A nanobody against a phage head-tail adaptor

An arginine projecting from a strand of the target, a phage head-tail adaptor, showed both sides of its chemistry in the starting complex: acidic side chains of the binder paired with its charge, while hydrophobic ones lay against it. The binder was a nanobody of 124 residues. Every structure here was computed, and every statement about binding was inferred from those structures, with nothing measured.

Target sequence: MRAGLLTEPVTFKRATITKNEYGQEVTYWENYIITRGNVKYNTGNRAIENQEIINTYTVIFTVRSYHKIDESMRVLYNKRLYRILSINEDRQSTTIIGELINE

Starting nanobody: QVQLVETGGGLVQPGGSLRLSCTASGFTVRDAIMNWVRQAPGKGLEWLSLIFEGDDGTSYADSVKGRFTISRDNAKNTLYLQMNSLQPDDTAVYFCAREDFSFDSESDEEFEHWGQGTQVTVSS

Backbone model:
Amino acid sequence: MRAGLLTEPVTFKRATITKNEYGQEVTYWENYIITRGNVKYNTGNRAIENQEIINTYTVIFTVRSYHKIDESMRVLYNKRLYRILSINEDRQSTTIIGELINE
Amino acid sequence: QVQLVETGGGLVQPGGSLRLSCTASGFTVRDAIMNWVRQAPGKGLEWLSLIFEGDDGTSYADSVKGRFTISRDNAKNTLYLQMNSLQPDDTAVYFCAREDFSFDSESDEEFEHWGQGTQVTVSS
């Protein structure tokens, strides 16, 4: 049984552009799909604080392939938002590399 | 032995409602991630909704959000799909399925455990 492999709550968010009361365009990130996935933090020599390493902020997400995901979406996990860098679809699962969005 | 049996399908007019039932045996529905999926004639499988184990919530595809509600009755070990505002393009065979994440399966099926399905036809 592999039910425990995809244990982490993972939410995919999709952008909706609307206008506020002043006519300015505002982007809202609404929930698209709430699911479970496997989450692996990209680990290594990231203890050095002065390096500009995107890998310090990347996470690998694995979800079921019947969820249709594209790179314009964002991933919410553990109260943090990730930009999708790449998507690799297999027959039963989809692997997503996410980059932490600062601020 | 895991078994899932869907009931409650039938013919309904556009705008109508139906509630589908999925009775499970061989496992406890509350302890599993359960799905509703459907297959329209000549089309592939479409995921509709899931309910997480315990009290961890539900999720819906865009095509049914706001019209369909997944729920379960733990005392009856039964999963439900309440379908409102039905339209002709909701016509399909509906299946309940347990998520098993069996990536090494020799089967090409999307789910290892699912029922035989129940037909829903939306027509005047």

Residues are numbered sequentially along each chain, without an antibody numbering scheme. The arginine was target R36, which met the binder's CDR1 and CDR2 loops. Binder framework residue W47 rested on target I33, Y66 and H67, while CDR3 reached from target A3 and L6 to R64, Y66 and the stretch from R91 to S93. Each candidate was made from the running best, initially this starting design.

The model predicted that I33V in the binder's CDR1 greatly weakened the interface. The isoleucine had rested against target R36, and valine is shorter by just one carbon. No reliable pose emerged for the candidate, so a need for that extra reach could only be inferred. The starting design remained the running best.

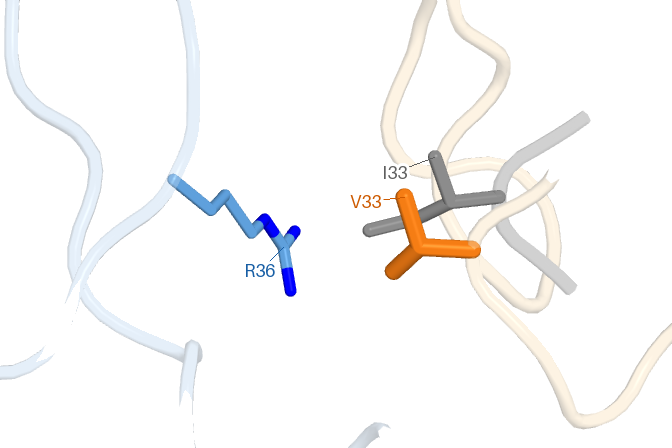
Binder I33V beside target R36, with the old side chain in gray, the new one in orange and target residues in blue. In every panel, a dashed line is a polar contact in that particular model; a bond that most other predictions lack is treated as absent in the text.

When L50N was made in CDR2, predicted binding went up. Leucine had only grazed target I34, T35 and H67, whereas asparagine formed a hydrogen bond to the backbone of I34. An exposed strand backbone offers polar partners that a hydrocarbon cannot use, which probably favored the amide. Elsewhere, binder F103 gained a backbone hydrogen bond with target A3, although binder D56 lost its salt bridge to R36. L50N was carried forward.

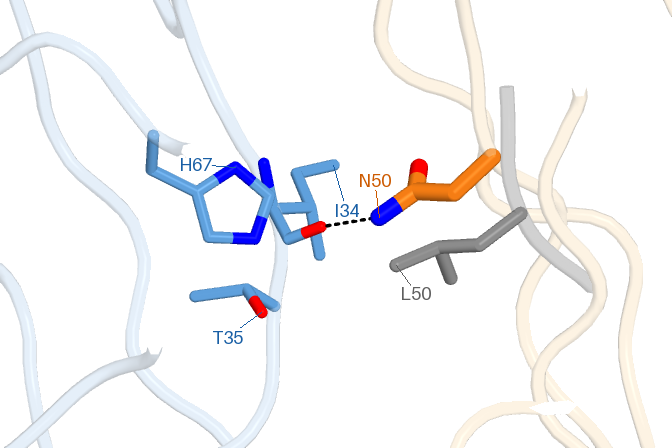
Binder L50N with target I34, T35 and H67.

According to the structural model, E106D and E110P together increased binding. In CDR3, E106 had scarcely reached target R91, and the shorter aspartate instead hydrogen-bonded to the backbone of target M1. Proline at 110 kept the backbone hydrogen bond to target R64 and may have stiffened the loop, while binder S107 lost its bond to R91. Either substitution could have supplied the gain, and both entered the running best.

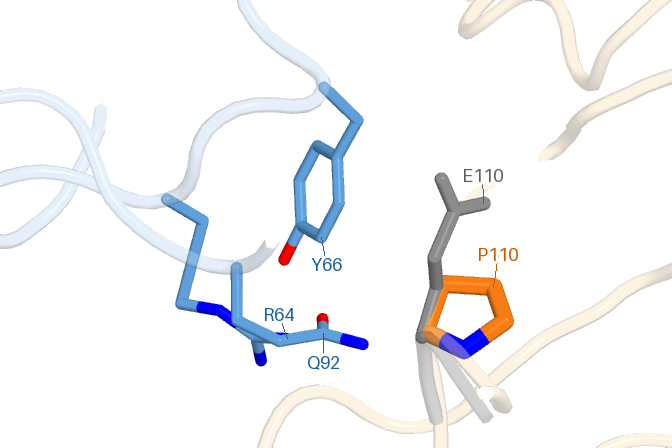
Binder E110P with target R64, Y66 and Q92.

For F52I with E112D, the prediction was much poorer binding. Binder F52 had lain across target I34, T35 and R36, but isoleucine touched only I34. Binder E112 had formed a salt bridge with target R2, whereas aspartate, with the same charge on a shorter arm, found no lasting partner. The backbone bond from binder S102 to R2 also disappeared. The pair was dropped without revealing how much each substitution cost.

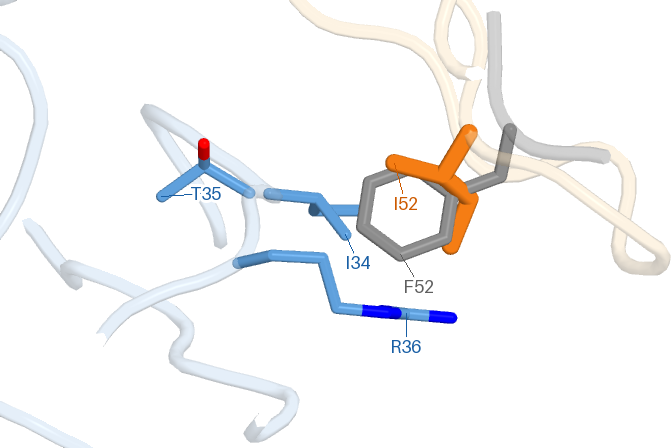
Binder F52I with target I34, T35 and R36.

S59D yielded a binder expected to grip the target far less firmly than the running best. This CDR2 serine had sat against target I33 and hydrogen-bonded to the backbone of I34. Aspartate adds a charge and ordinarily cannot donate a hydrogen bond, so it may have been a poor partner for that backbone. The candidate could not be placed with confidence, leaving this explanation untested, and serine stayed.

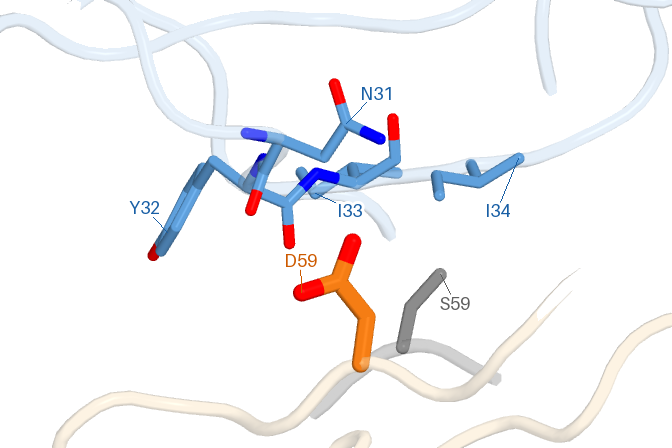
Binder S59D with target N31, Y32, I33 and I34.

F52Y appeared, in the model, to render the binder less potent than the running best. Tyrosine kept the contact with target I34 but gave up those that phenylalanine had made with T35 and R36. Its added hydroxyl may have been awkward to accommodate beside the strand, although the contacts alone did not establish a cause. The substitution was not kept.

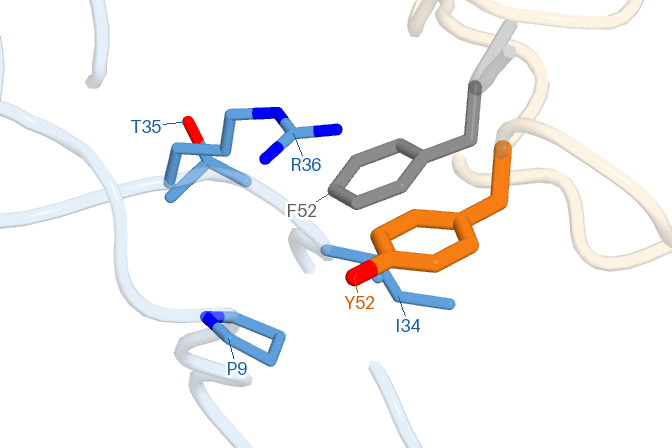
Binder F52Y with target P9, I34, T35 and R36.

The model indicated that S102Y with P110E weakened the interface. Binder S102 had held target R2 through both its backbone and its side chain. Tyrosine kept a hydrogen bond to R2, leaned on R2 and L5, and bonded through its backbone to target R64. The restored glutamate at 110 touched target Y66 but lacked proline's backbone bond to R64. Meanwhile, the salt bridge from binder E112 to R2 vanished. The new contacts apparently did not repay the disturbance to the loop, and neither substitution was retained.

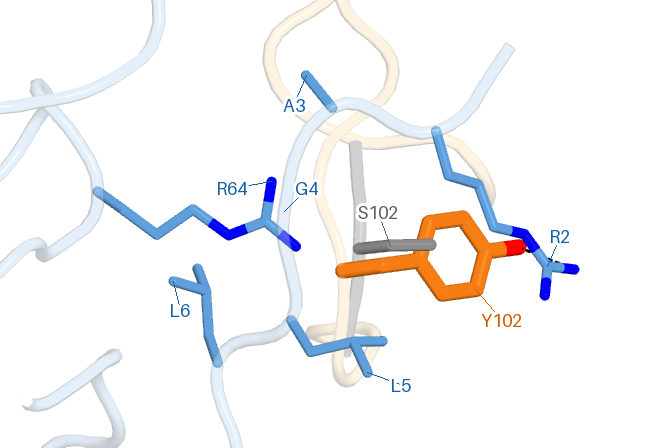
Binder S102Y with target R2 through L6 and R64.

When F52Y and F103I were made together, predicted binding fell steeply. This time tyrosine preserved the contacts with target I34, T35 and R36. Binder F103, however, had nestled among target A3, L6, R64, Q92 and S93, with a backbone hydrogen bond to A3, and isoleucine retained only the packing against L6 and S93. Binder E112 again lost R2. Since F52Y alone had been less damaging, removal of the ring at 103 probably accounted for the further decline. Both were discarded.

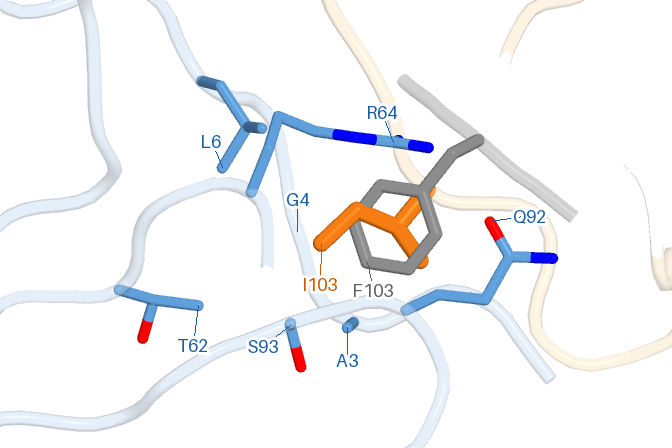
Binder F103I with target A3, G4, L6, T62, R64, Q92 and S93.

According to the structural model, S107A left binding essentially unaffected. This CDR3 residue bonded to target Q92 through its backbone, which alanine did equally well. The serine hydroxyl therefore seemed dispensable, but removing it offered no clear advantage, and the running best kept S107.

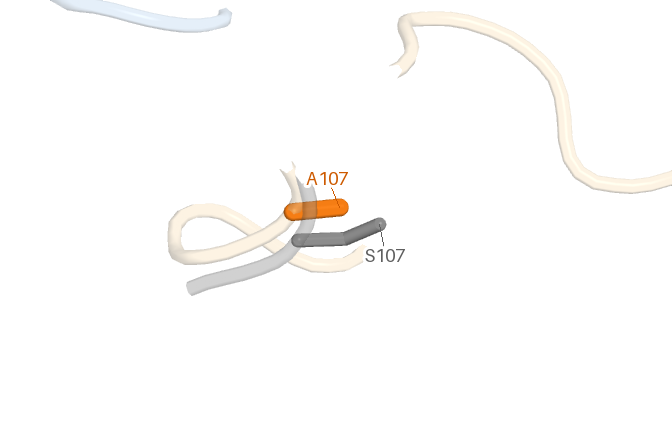
Binder S107A, with no target residue near enough to be drawn.

The computed verdict on E112Y was much poorer binding. Tyrosine surrendered the salt bridge to target R2 and made no persistent contact in its place. Binder S102 also lost its hydrogen bonds to R2, and binder F103 its backbone bond to A3. This single substitution suggested that the glutamate helped hold the target's N-terminal segment against the rest of CDR3. E112 was retained.

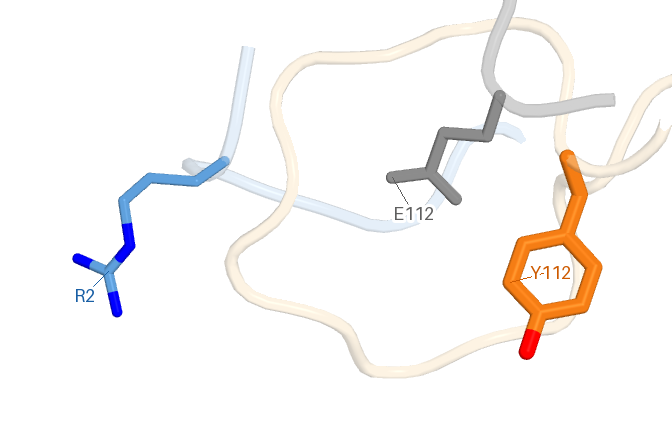
Binder E112Y with target R2.

N50H with E112W gave a binder predicted to hold the target far less firmly than the running best. Bulky rings replaced both the asparagine that bonded to the backbone of target I34 and the glutamate that paired with target R2. Losing either polar contact might have been costly, but the model settled on no trustworthy arrangement and the effects could not be separated. The pair was set aside.

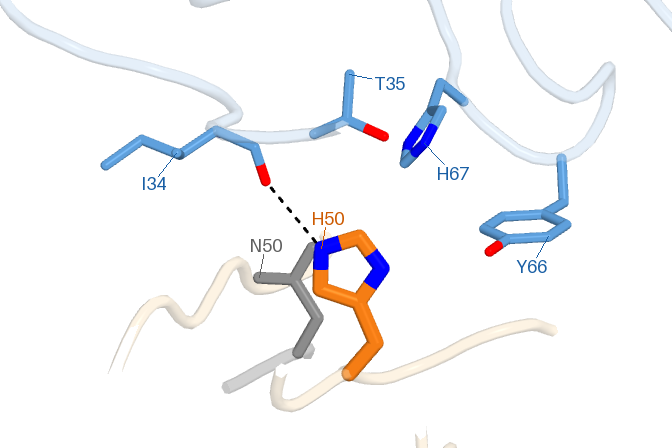
Binder N50H with target I34, T35, Y66 and H67.

S59T with S105M was predicted to render the binder much less potent. Threonine lay against target Y32, I33 and I34 but lacked serine's hydrogen bond to the I34 backbone. In CDR3, methionine kept the backbone pairing with target M1, touched M1 and A3 and gained a backbone bond to R91, but could not reproduce serine's side-chain bond to M1. Both positions thus traded a side-chain hydrogen bond for packing, a plausible cause of the decline, though neither was tested alone. Both serines stayed.

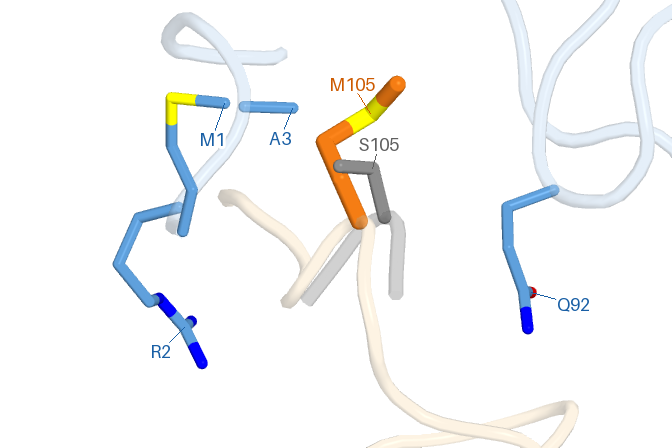
Binder S105M with target M1, R2, A3 and Q92.

In the model, S102L weakened the interface. Leucine exchanged serine's hydrogen bonds to target R2 for nonpolar contact with A3 and L5, and nearby binder D104 and S105 each lost a bond to the backbone of target M1. As the earlier tyrosine had hinted, a small polar residue seemed to fit this network better than a bulky one. The running best was unchanged.

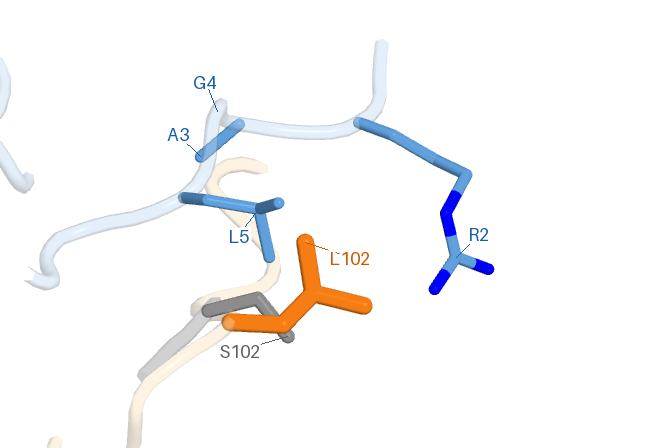
Binder S102L with target R2, A3, G4 and L5.

With E53D and E112D in the binder, predicted binding dropped sharply. The glutamates had formed salt bridges with target R36 and R2, respectively. Both substitutions preserved charge while shortening the side chain, so the carboxylates may have fallen short of their arginines. With no dependable pose, the loss could not be assigned to either position, and both glutamates remained.

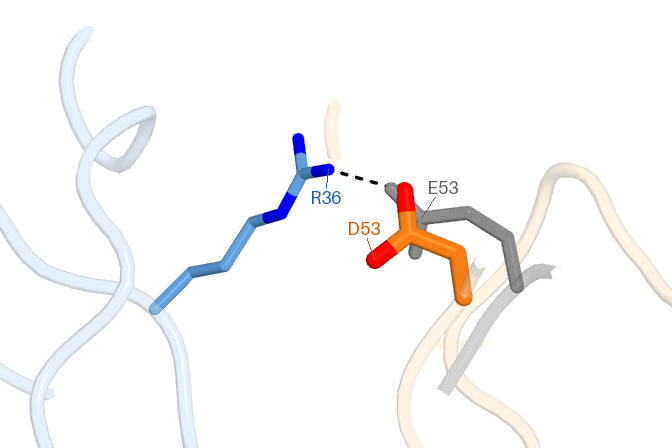
Binder E53D with target R36.

According to the structural model, F52L increased binding. Leucine touched target I34 and relinquished T35 and R36, just as tyrosine alone had done with the opposite outcome, so those contacts did not explain the result. Elsewhere, binder D56 regained its salt bridge with R36, while binder E99 and P110 settled against target R64 and Y66, respectively. Leucine's particular shape may have allowed these adjustments, since the salt bridge had not returned in the isoleucine candidate. F52L joined the running best.

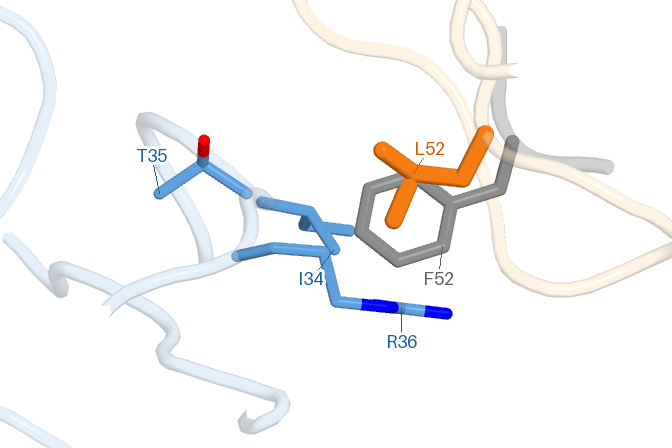
Binder F52L with target I34, T35 and R36.

For D104E with S107D, the computed result was poorer binding. Binder D104 had hydrogen-bonded to the backbone of target M1, whereas the longer glutamate lay against R2, and binder S102 lost its side-chain bond to that arginine. Aspartate at 107 preserved the backbone bond to target Q92. The contacts pointed toward position 104, but a cost from the added charge at 107 could not be excluded. Neither was kept.

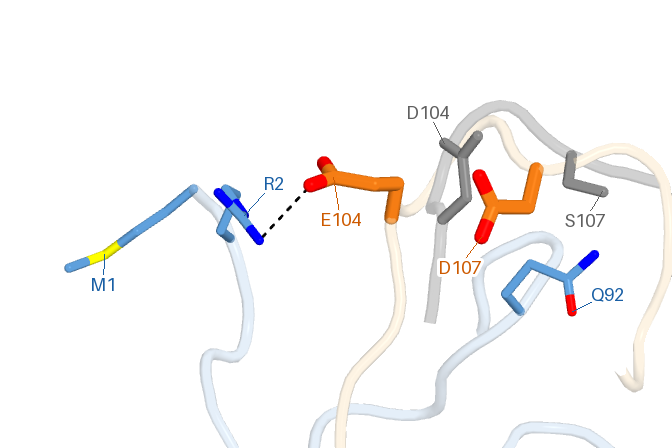
Binder D104E and S107D with target M1, R2 and Q92.

The best design overall carried L50N, F52L, E106D and E110P. It had a confidently modelled interface and was predicted to bind far better than the starting nanobody.

Final nanobody: QVQLVETGGGLVQPGGSLRLSCTASGFTVRDAIMNWVRQAPGKGLEWLSNILEGDDGTSYADSVKGRFTISRDNAKNTLYLQMNSLQPDDTAVYFCAREDFSFDSDSDEPFEHWGQGTQVTVSS

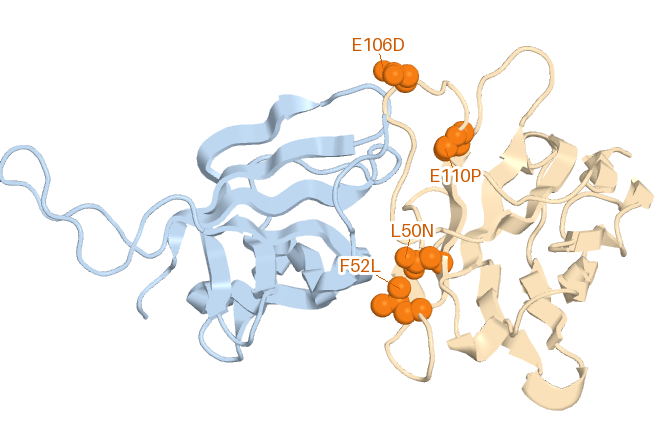
The whole final complex, with the target in pale blue, the binder in pale orange and the side chains that differ from the start as orange spheres.

Along the target strand from I33 to R36, the predictions favored small hydrogen-bonding side chains, binder N50 and S59, facing the backbone of target I34. Beside them they preferred isoleucine to valine at binder position 33, and leucine to either aromatic residue tried at 52. The target's arginines were met by acids: binder E53 and D56 at R36, D108 at R91, D62 at R14 and, with the most direct support, E112 at R2. Binder W47 and F111 covered target Y66, though neither was varied.

Around the target's N-terminus, the predictions favored an aromatic ring at binder position 103 amid the short polar residues S102, D104, S105 and D106, with P110 further along the loop. Position 107 tolerated alanine. On this computed evidence, the changes to avoid were shortening or removing the glutamates that reached arginines, placing a charge at 59, and exchanging small hydrogen-bonding side chains for bulkier ones that offered mainly packing.